A phenylalanine in a surface loop, flanked by glycine and valine, marks the site considered here. The target is DNA-3-methyladenine glycosylase I from Pseudomonadota, a repair enzyme that removes alkylated bases from DNA.

Target sequence: MTPFDEIHARALQHHPDLDERLAAHPSPKPADQLRAVPDDRWLAQMTRCVFQAGFVWKVIEAKWEGFEAAFEGFDPSRISFWSDDDIARLVSDERIVRNGQKITATVANARMVADLSAEHGGFGAFMADWPREDQAGLLALLKSRGSRVSGMTGQYFLRFSGWDAWILSGDVGAALVREGIVDKAPTSKSAIARSAEAIAAWARESGRSHSEVSRILALSVG

Starting minibinder, 65 residues: MKTEYKILYELLRSKLKEKLSEEQFKQAMKQLKLSIPNATDEEKVKFIKLILEIMEKHPNWYKPE

At the start, the binder's second helix meets that phenylalanine, Phe55, and the target loop containing Arg98 and Asn99. Its third helix lies against target Lys58, Val59 and Lys63, and its tail reaches target Trp57. All structures and binding changes are computed, and none has been checked by experiment. Each round makes substitutions in the baseline, the best binder so far.

## Round 1

What happens on changing isoleucine 51 to valine in the third helix?

Result: Predicted binding is essentially unchanged, and isoleucine stays. Both side chains rest on target Val59, so the extra carbon seems to matter little.

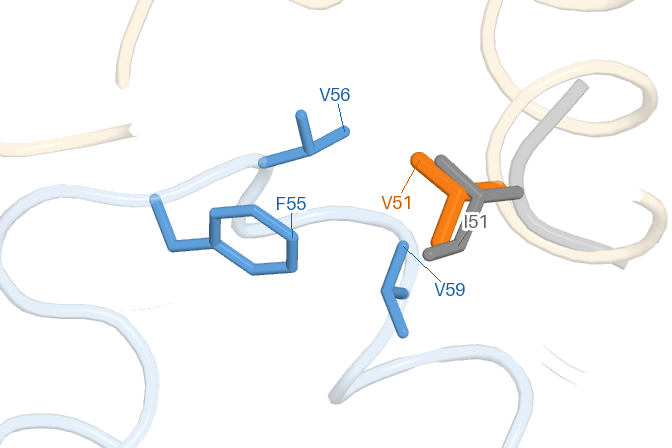
Isoleucine 51 (gray, old) to valine (orange, new), with target Phe55, Val56 and Val59 in blue. These views use one predicted model apiece and draw its polar contacts as dashes; the discussion ignores those that don't recur across predictions.

## Round 2

What comes of combining isoleucine 36 to glutamine, alanine 39 to histidine, glutamate 43 to glutamine and tryptophan 61 to isoleucine?

Result: The set is strongly disfavored by the calculation and is dropped. In the baseline, binder Glu43 forms a salt bridge with target Arg98, which loop residues 36 and 39 only graze, and binder Trp61 covers target Val56. The variant cannot be placed reliably, and no single substitution can be blamed.

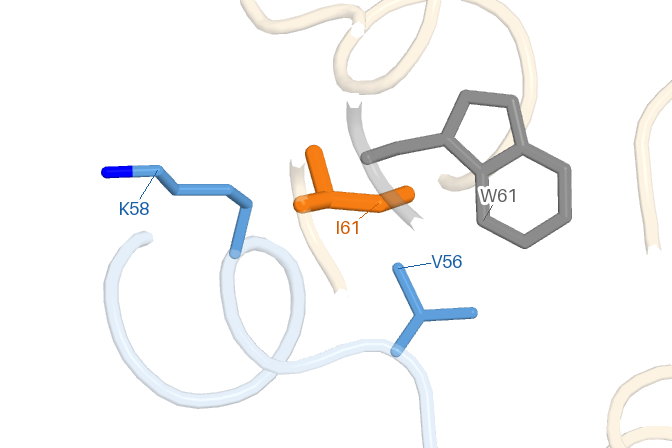
Tryptophan 61 to isoleucine, with target Val56 and Lys58.

## Round 3

How does the binder fare with leucine 34 to isoleucine, isoleucine 36 to aspartate, histidine 58 to glutamate and proline 64 to tyrosine?

Result: Predicted binding is greatly reduced, so the baseline stands. Binder residues 34 and 36 originally brush the target around Arg98, while binder His58 meets target Lys58 and binder Pro64 meets target Trp57 and Tyr156. With no dependable model of the new complex, the cause remains open.

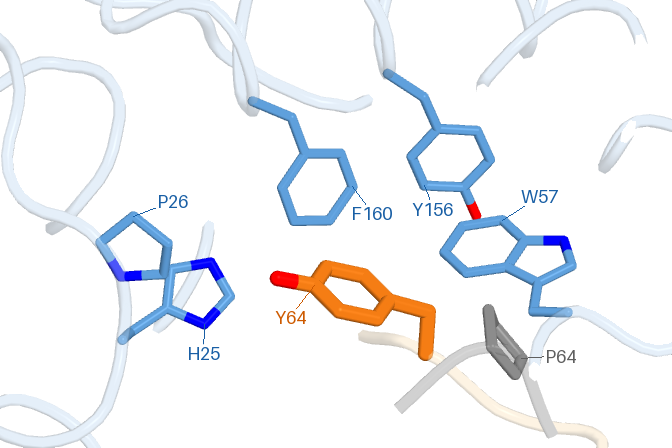
Proline 64 to tyrosine, with target Trp57, Tyr156 and Phe160.

## Round 4

Does changing leucine 50 to isoleucine in the third helix matter?

Result: The predicted effect is negative, and leucine stays. Leucine lies against target Lys63, whereas isoleucine finds no lasting partner, and binder Ser35 and Pro37 lose contacts with target Arg98. Branching nearer the backbone may spoil the fit.

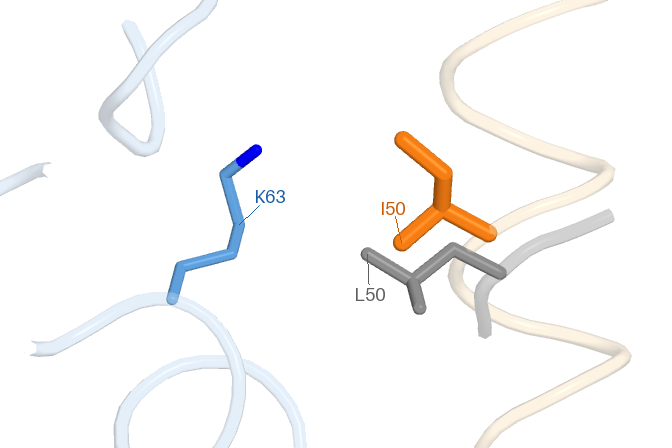
Leucine 50 to isoleucine, with target Lys63.

## Round 5

What follows from glutamine 31 to phenylalanine in the second helix?

Result: The variant is expected to be a weaker binder and is set aside. The ring keeps contact with target Phe55 and packs against Val97 and Lys102, but gives up glutamine's hydrogen bonds to target Asn99 and Lys102. Packing apparently cannot replace those polar links.

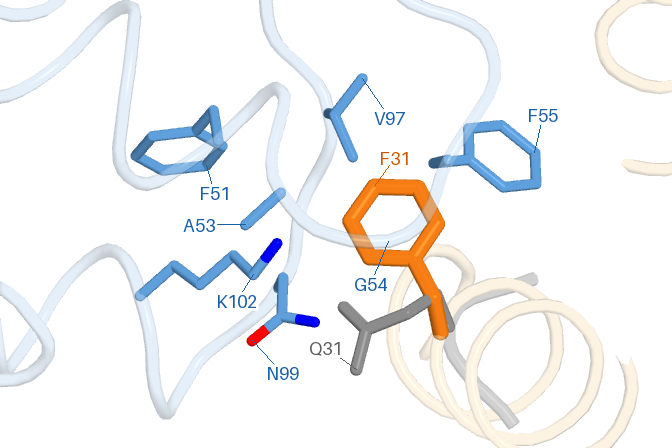
Glutamine 31 to phenylalanine, with target Phe55, Val97, Asn99 and Lys102.

## Round 6

What about leucine 34 to valine, a turn along the same helix?

Result: This is computed to be unfavorable, and leucine remains. Leucine skims target residues Arg98 through Gln101, and valine no longer reaches Gln101. Length may matter, though such light contacts explain little.

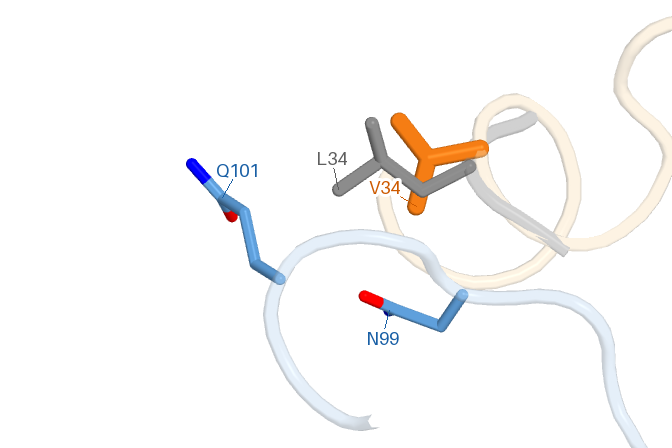
Leucine 34 to valine, with target Asn99 and Gln101.

## Round 7

What is the effect of tryptophan 61 to phenylalanine in the tail?

Result: Predicted binding is improved, and Phe61 joins the baseline. It still sits on target Val56 and adds a backbone-to-backbone hydrogen bond with target Trp57. Binder Asn38, Phe47 and Leu50 gain contacts with target Ser92, Val59 and Ala62, respectively, suggesting that the smaller ring lets the binder settle closer.

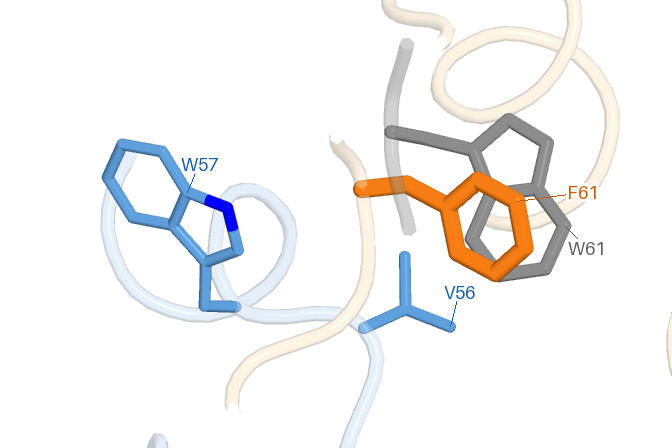
Tryptophan 61 to phenylalanine, with target Val56 and Trp57.

## Round 8

How does phenylalanine 47 to methionine in the third helix fare?

Result: The calculation disfavors it, so phenylalanine stays. The ring presses on target Phe55, Val59 and Val97, while methionine only brushes target Val59, Lys63 and Val97. Binder Asn38 and Leu50 also lose contacts. A rigid ring probably fills this hydrophobic patch better than a flexible chain.

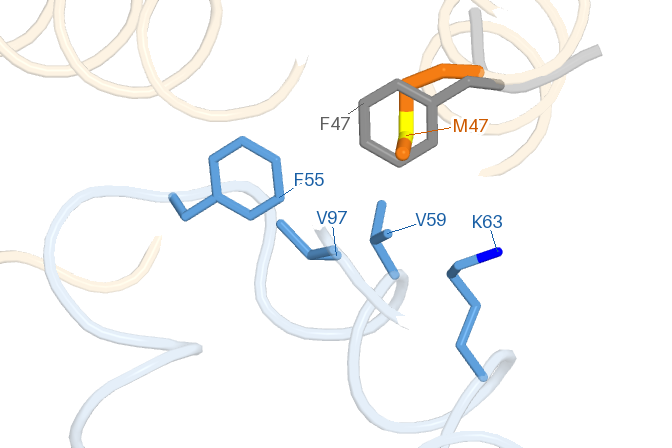
Phenylalanine 47 to methionine, with target Phe55, Val59, Lys63 and Val97.

## Round 9

What does glutamate 65 to serine do at the tail's tip?

Result: The predicted effect is positive, and Ser65 is carried forward. Packing against target Ala53 and Gly54 gives way to a main-chain hydrogen bond with target Met152. Elsewhere, binder Leu34 gains target Gln101, and binder Ser35 meets target Phe55 but loses its backbone bond to Arg98. A small residue may help the tail lie against the target.

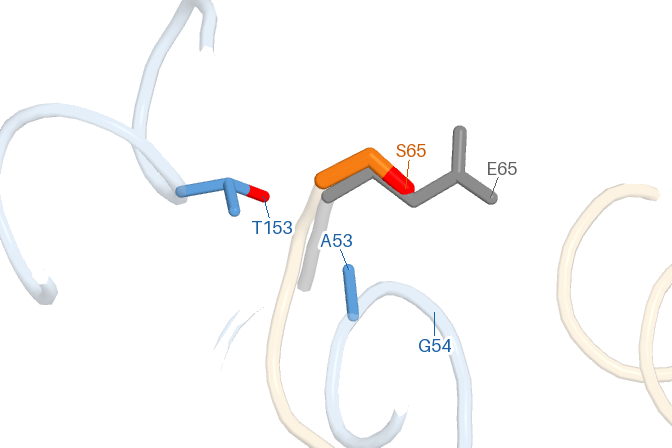
Glutamate 65 to serine, with target Ala53, Gly54 and Thr153.

## Round 10

What about lysine 63 to serine, also in the tail?

Result: Predicted binding is reduced, and lysine is retained. Serine keeps the backbone bonds to target Gly54 and Phe55 and still touches Gln52, but loses the hydrogen bond to it and the packing against target Trp57 and Tyr156. Lysine's long chain likely suits those aromatic rings.

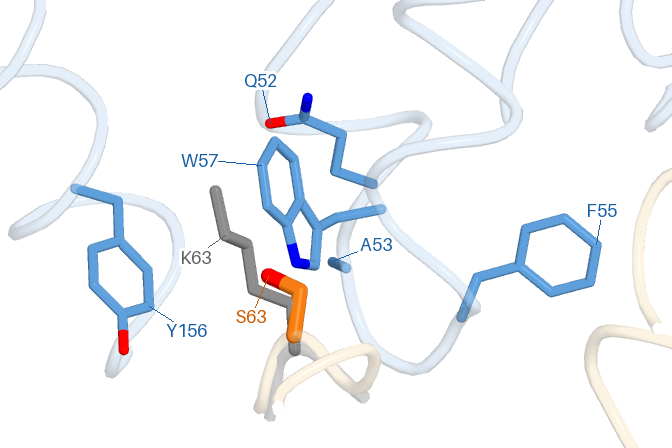
Lysine 63 to serine, with target Gln52, Trp57 and Tyr156.

## Round 11

What happens with glutamate 4 to lysine in the first helix?

Result: The substitution is computed to be highly unfavorable and is discarded. Neither residue has a stable target contact. Binder Leu34, Ser35 and Pro37 lose interactions while Phe47 and Phe61 gain some, but the contacts do not explain why this charge reversal costs so much.

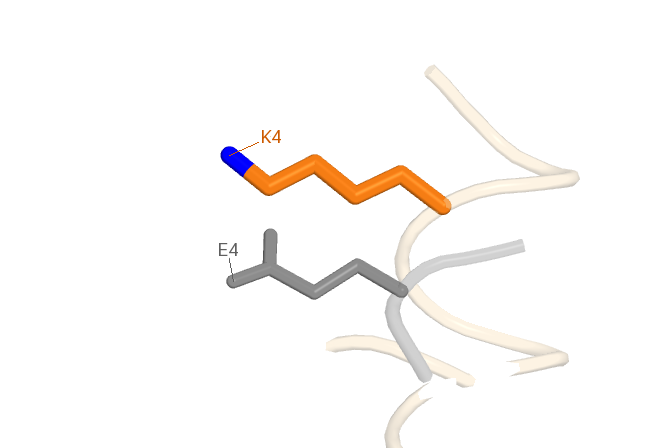
Glutamate 4 to lysine, with the old binder laid onto the new pose and no target residue near enough to draw.

## Round 12

How does serine 35 to glutamine in the second helix play out?

Result: A much weaker binder is expected, so serine stays. Serine touches target Phe55 and hydrogen-bonds to Asn99, whereas glutamine leans on target Val97 and neighboring contacts rearrange. The longer side chain may not fit where serine does.

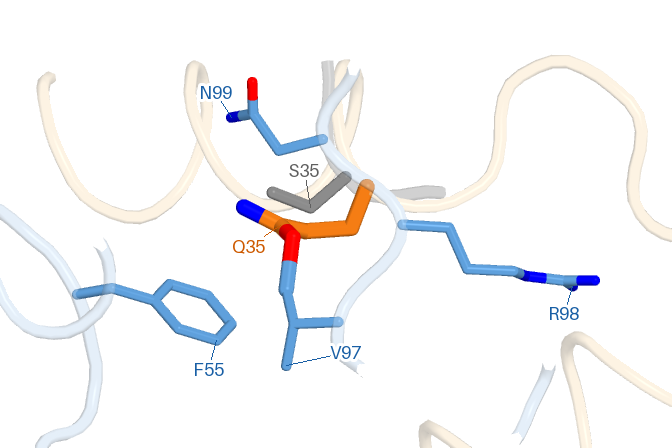
Serine 35 to glutamine, with target Phe55, Val97, Arg98 and Asn99.

## Round 13

What does glutamine 31 to glutamate do?

Result: The predicted effect is strongly negative, and the baseline holds. Glutamate keeps a hydrogen bond to target Asn99, moves from Gly54 to Phe55 and forms a salt bridge with target Lys102. However, binder Leu34 and Ser35 lose contacts. The ion pair may not repay those losses and the cost of taking a charge out of water.

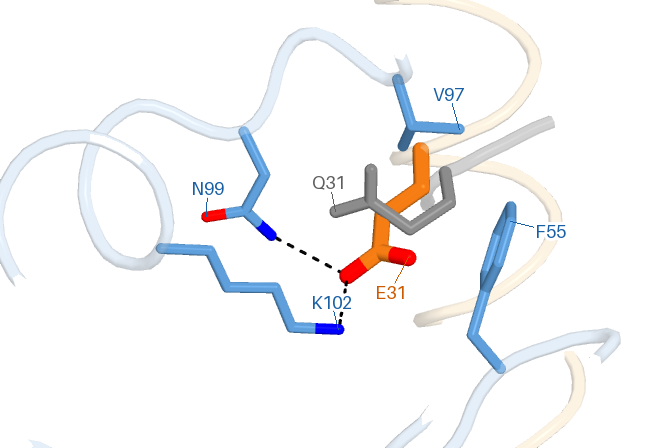
Glutamine 31 to glutamate, with target Phe55, Asn99 and Lys102 and the old binder laid onto the new pose.

## Round 14

What comes of glutamine 31 to histidine, isoleucine 54 to tyrosine, proline 64 to tryptophan and serine 65 to threonine together?

Result: Predicted binding is sharply reduced, and none is kept. Histidine preserves the hydrogen bonds to target Asn99 and Lys102, tyrosine trades target Val59 for Val56, and tryptophan turns light contacts into packing against target Trp57, Tyr156 and Phe160. Threonine loses the bond to target Met152, and the whole binder shifts. Added bulk may displace it, though no substitution is isolated.

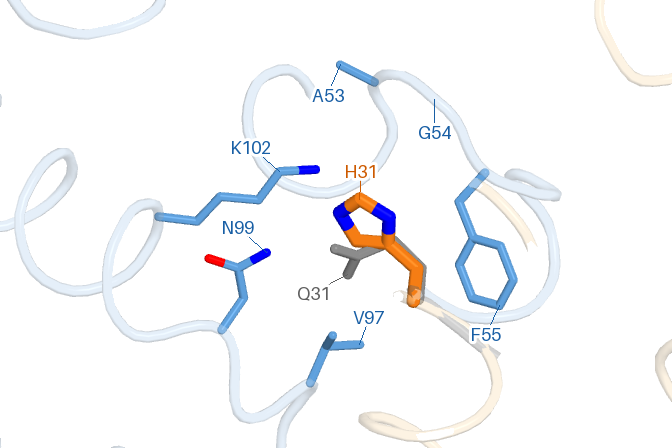
Glutamine 31 to histidine, with target Phe55, Asn99 and Lys102 and the old binder laid onto the new pose.

## Round 15

How does the binder fare with leucine 16 to phenylalanine, glutamate 23 to aspartate, glutamine 31 to asparagine and asparagine 38 to tyrosine?

Result: The set is favored by the calculation and becomes the baseline. From positions that had no lasting contact, Phe16 in the first helix reaches target Val56 and Tyr38 in a loop reaches target Val91. Binder Asn31 hydrogen-bonds to target Asn99 and the Gly54 backbone and touches Phe55, giving up the Lys102 bond. Binder residue 23 still makes no steady contact, and Ser35 and Pro37 lose interactions. This round alone cannot divide the credit.

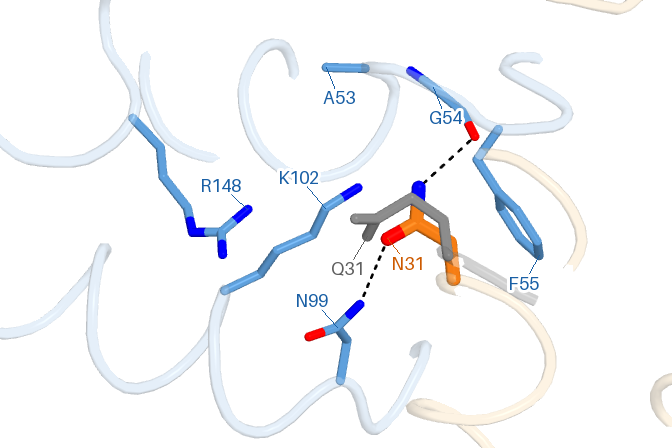
Glutamine 31 to asparagine, with target Gly54, Phe55, Asn99 and Lys102.

## Round 16

What happens on returning asparagine 31 to glutamine?

Result: This is computed to be very unfavorable, and asparagine stays. The variant has no trustworthy placement, so its contacts are unknown. The shorter amide seems to suit the span between target Gly54 and Asn99. Earlier baselines accommodate glutamine, so the preference probably depends on the accompanying substitutions.

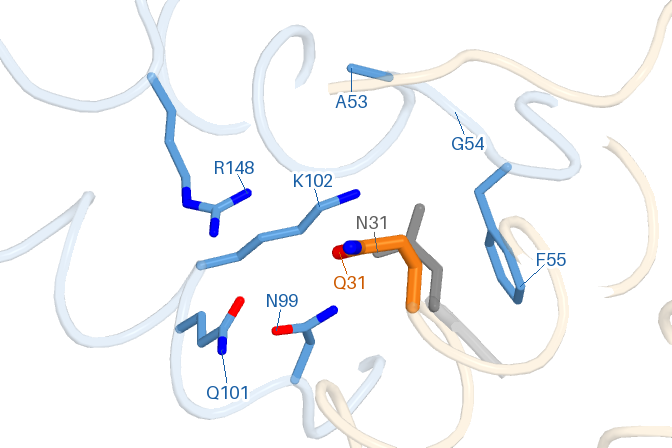
Asparagine 31 to glutamine, laid onto the earlier design's pose, with target Gly54, Phe55 and Asn99.

## Round 17

What follows from phenylalanine 16 to lysine, lysine 30 to histidine, histidine 58 to aspartate and proline 64 to tryptophan?

Result: The variant is expected to be a far weaker binder and is dropped. In the baseline, Phe16 and His58 rest on target Val56 and Lys58, while binder Lys30 and Pro64 make only glancing contact. A charge beside nonpolar Val56 could be costly, but the new complex is too uncertain to assign a cause.

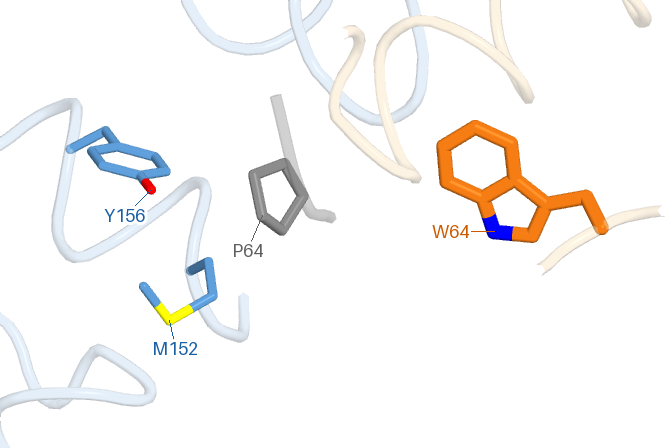
Proline 64 to tryptophan, laid onto the earlier design's pose, with target Met152 and Tyr156.

## Round 18

What is the effect of glutamate 43 to asparagine in the third helix?

Result: Predicted binding is reduced, so glutamate remains. Asparagine replaces a like-charge approach to target Glu94 with a hydrogen bond, but forfeits the salt bridge to target Arg98. That bridge appears to outweigh the repulsion.

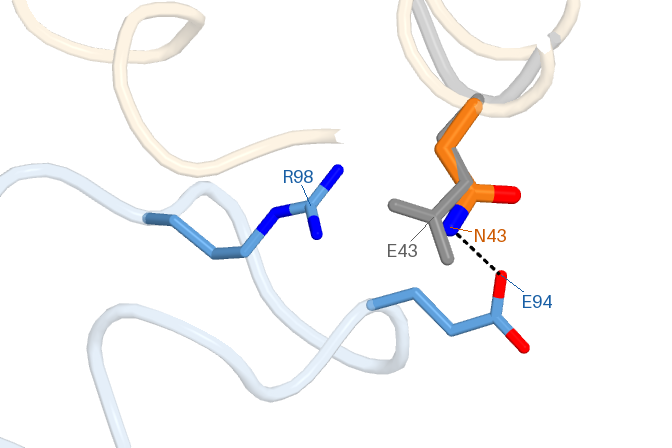
Glutamate 43 to asparagine, with target Glu94 and Arg98.

## What the target wants

The best design comes from round 15 and is expected to be a much stronger binder than the start, with a confidently modelled interface. It carries Phe16, Asp23, Asn31, Tyr38, Phe61 and Ser65.

Final sequence: MKTEYKILYELLRSKFKEKLSEDQFKQAMKNLKLSIPYATDEEKVKFIKLILEIMEKHPNFYKPS

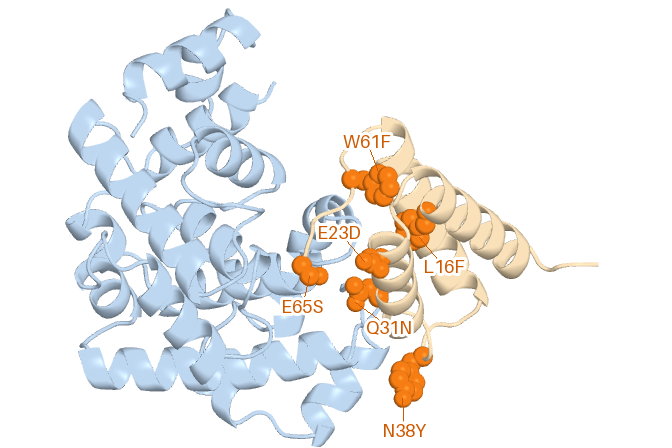
The final complex, with the target pale blue, the binder pale orange and side chains that differ from the start as orange spheres.

The predictions favor hydrophobic cover for target Phe55, Val56, Val59 and Val97, supplied by binder Phe47 and Phe61 alongside Phe16, Ile51 and Ile54. Shape matters here: binder position 47 prefers phenylalanine to methionine, 61 prefers it to tryptophan, and nearby 50 prefers leucine to isoleucine, while 51 tolerates valine.

Around this patch, they favor a short neutral amide at binder position 31 for target Gly54 and Asn99, leucine at 34 beside target Gln101, and an acid at 43 facing target Arg98. The binder's tail attaches through backbone hydrogen bonds, doing best with a long lysine at 63 and a small serine at 65.

They disfavor phenylalanine or glutamate at binder position 31, glutamine at 35 and lysine at 4. Every combination with a large aromatic residue at 64 is also strongly disfavored, although that change is never tested alone.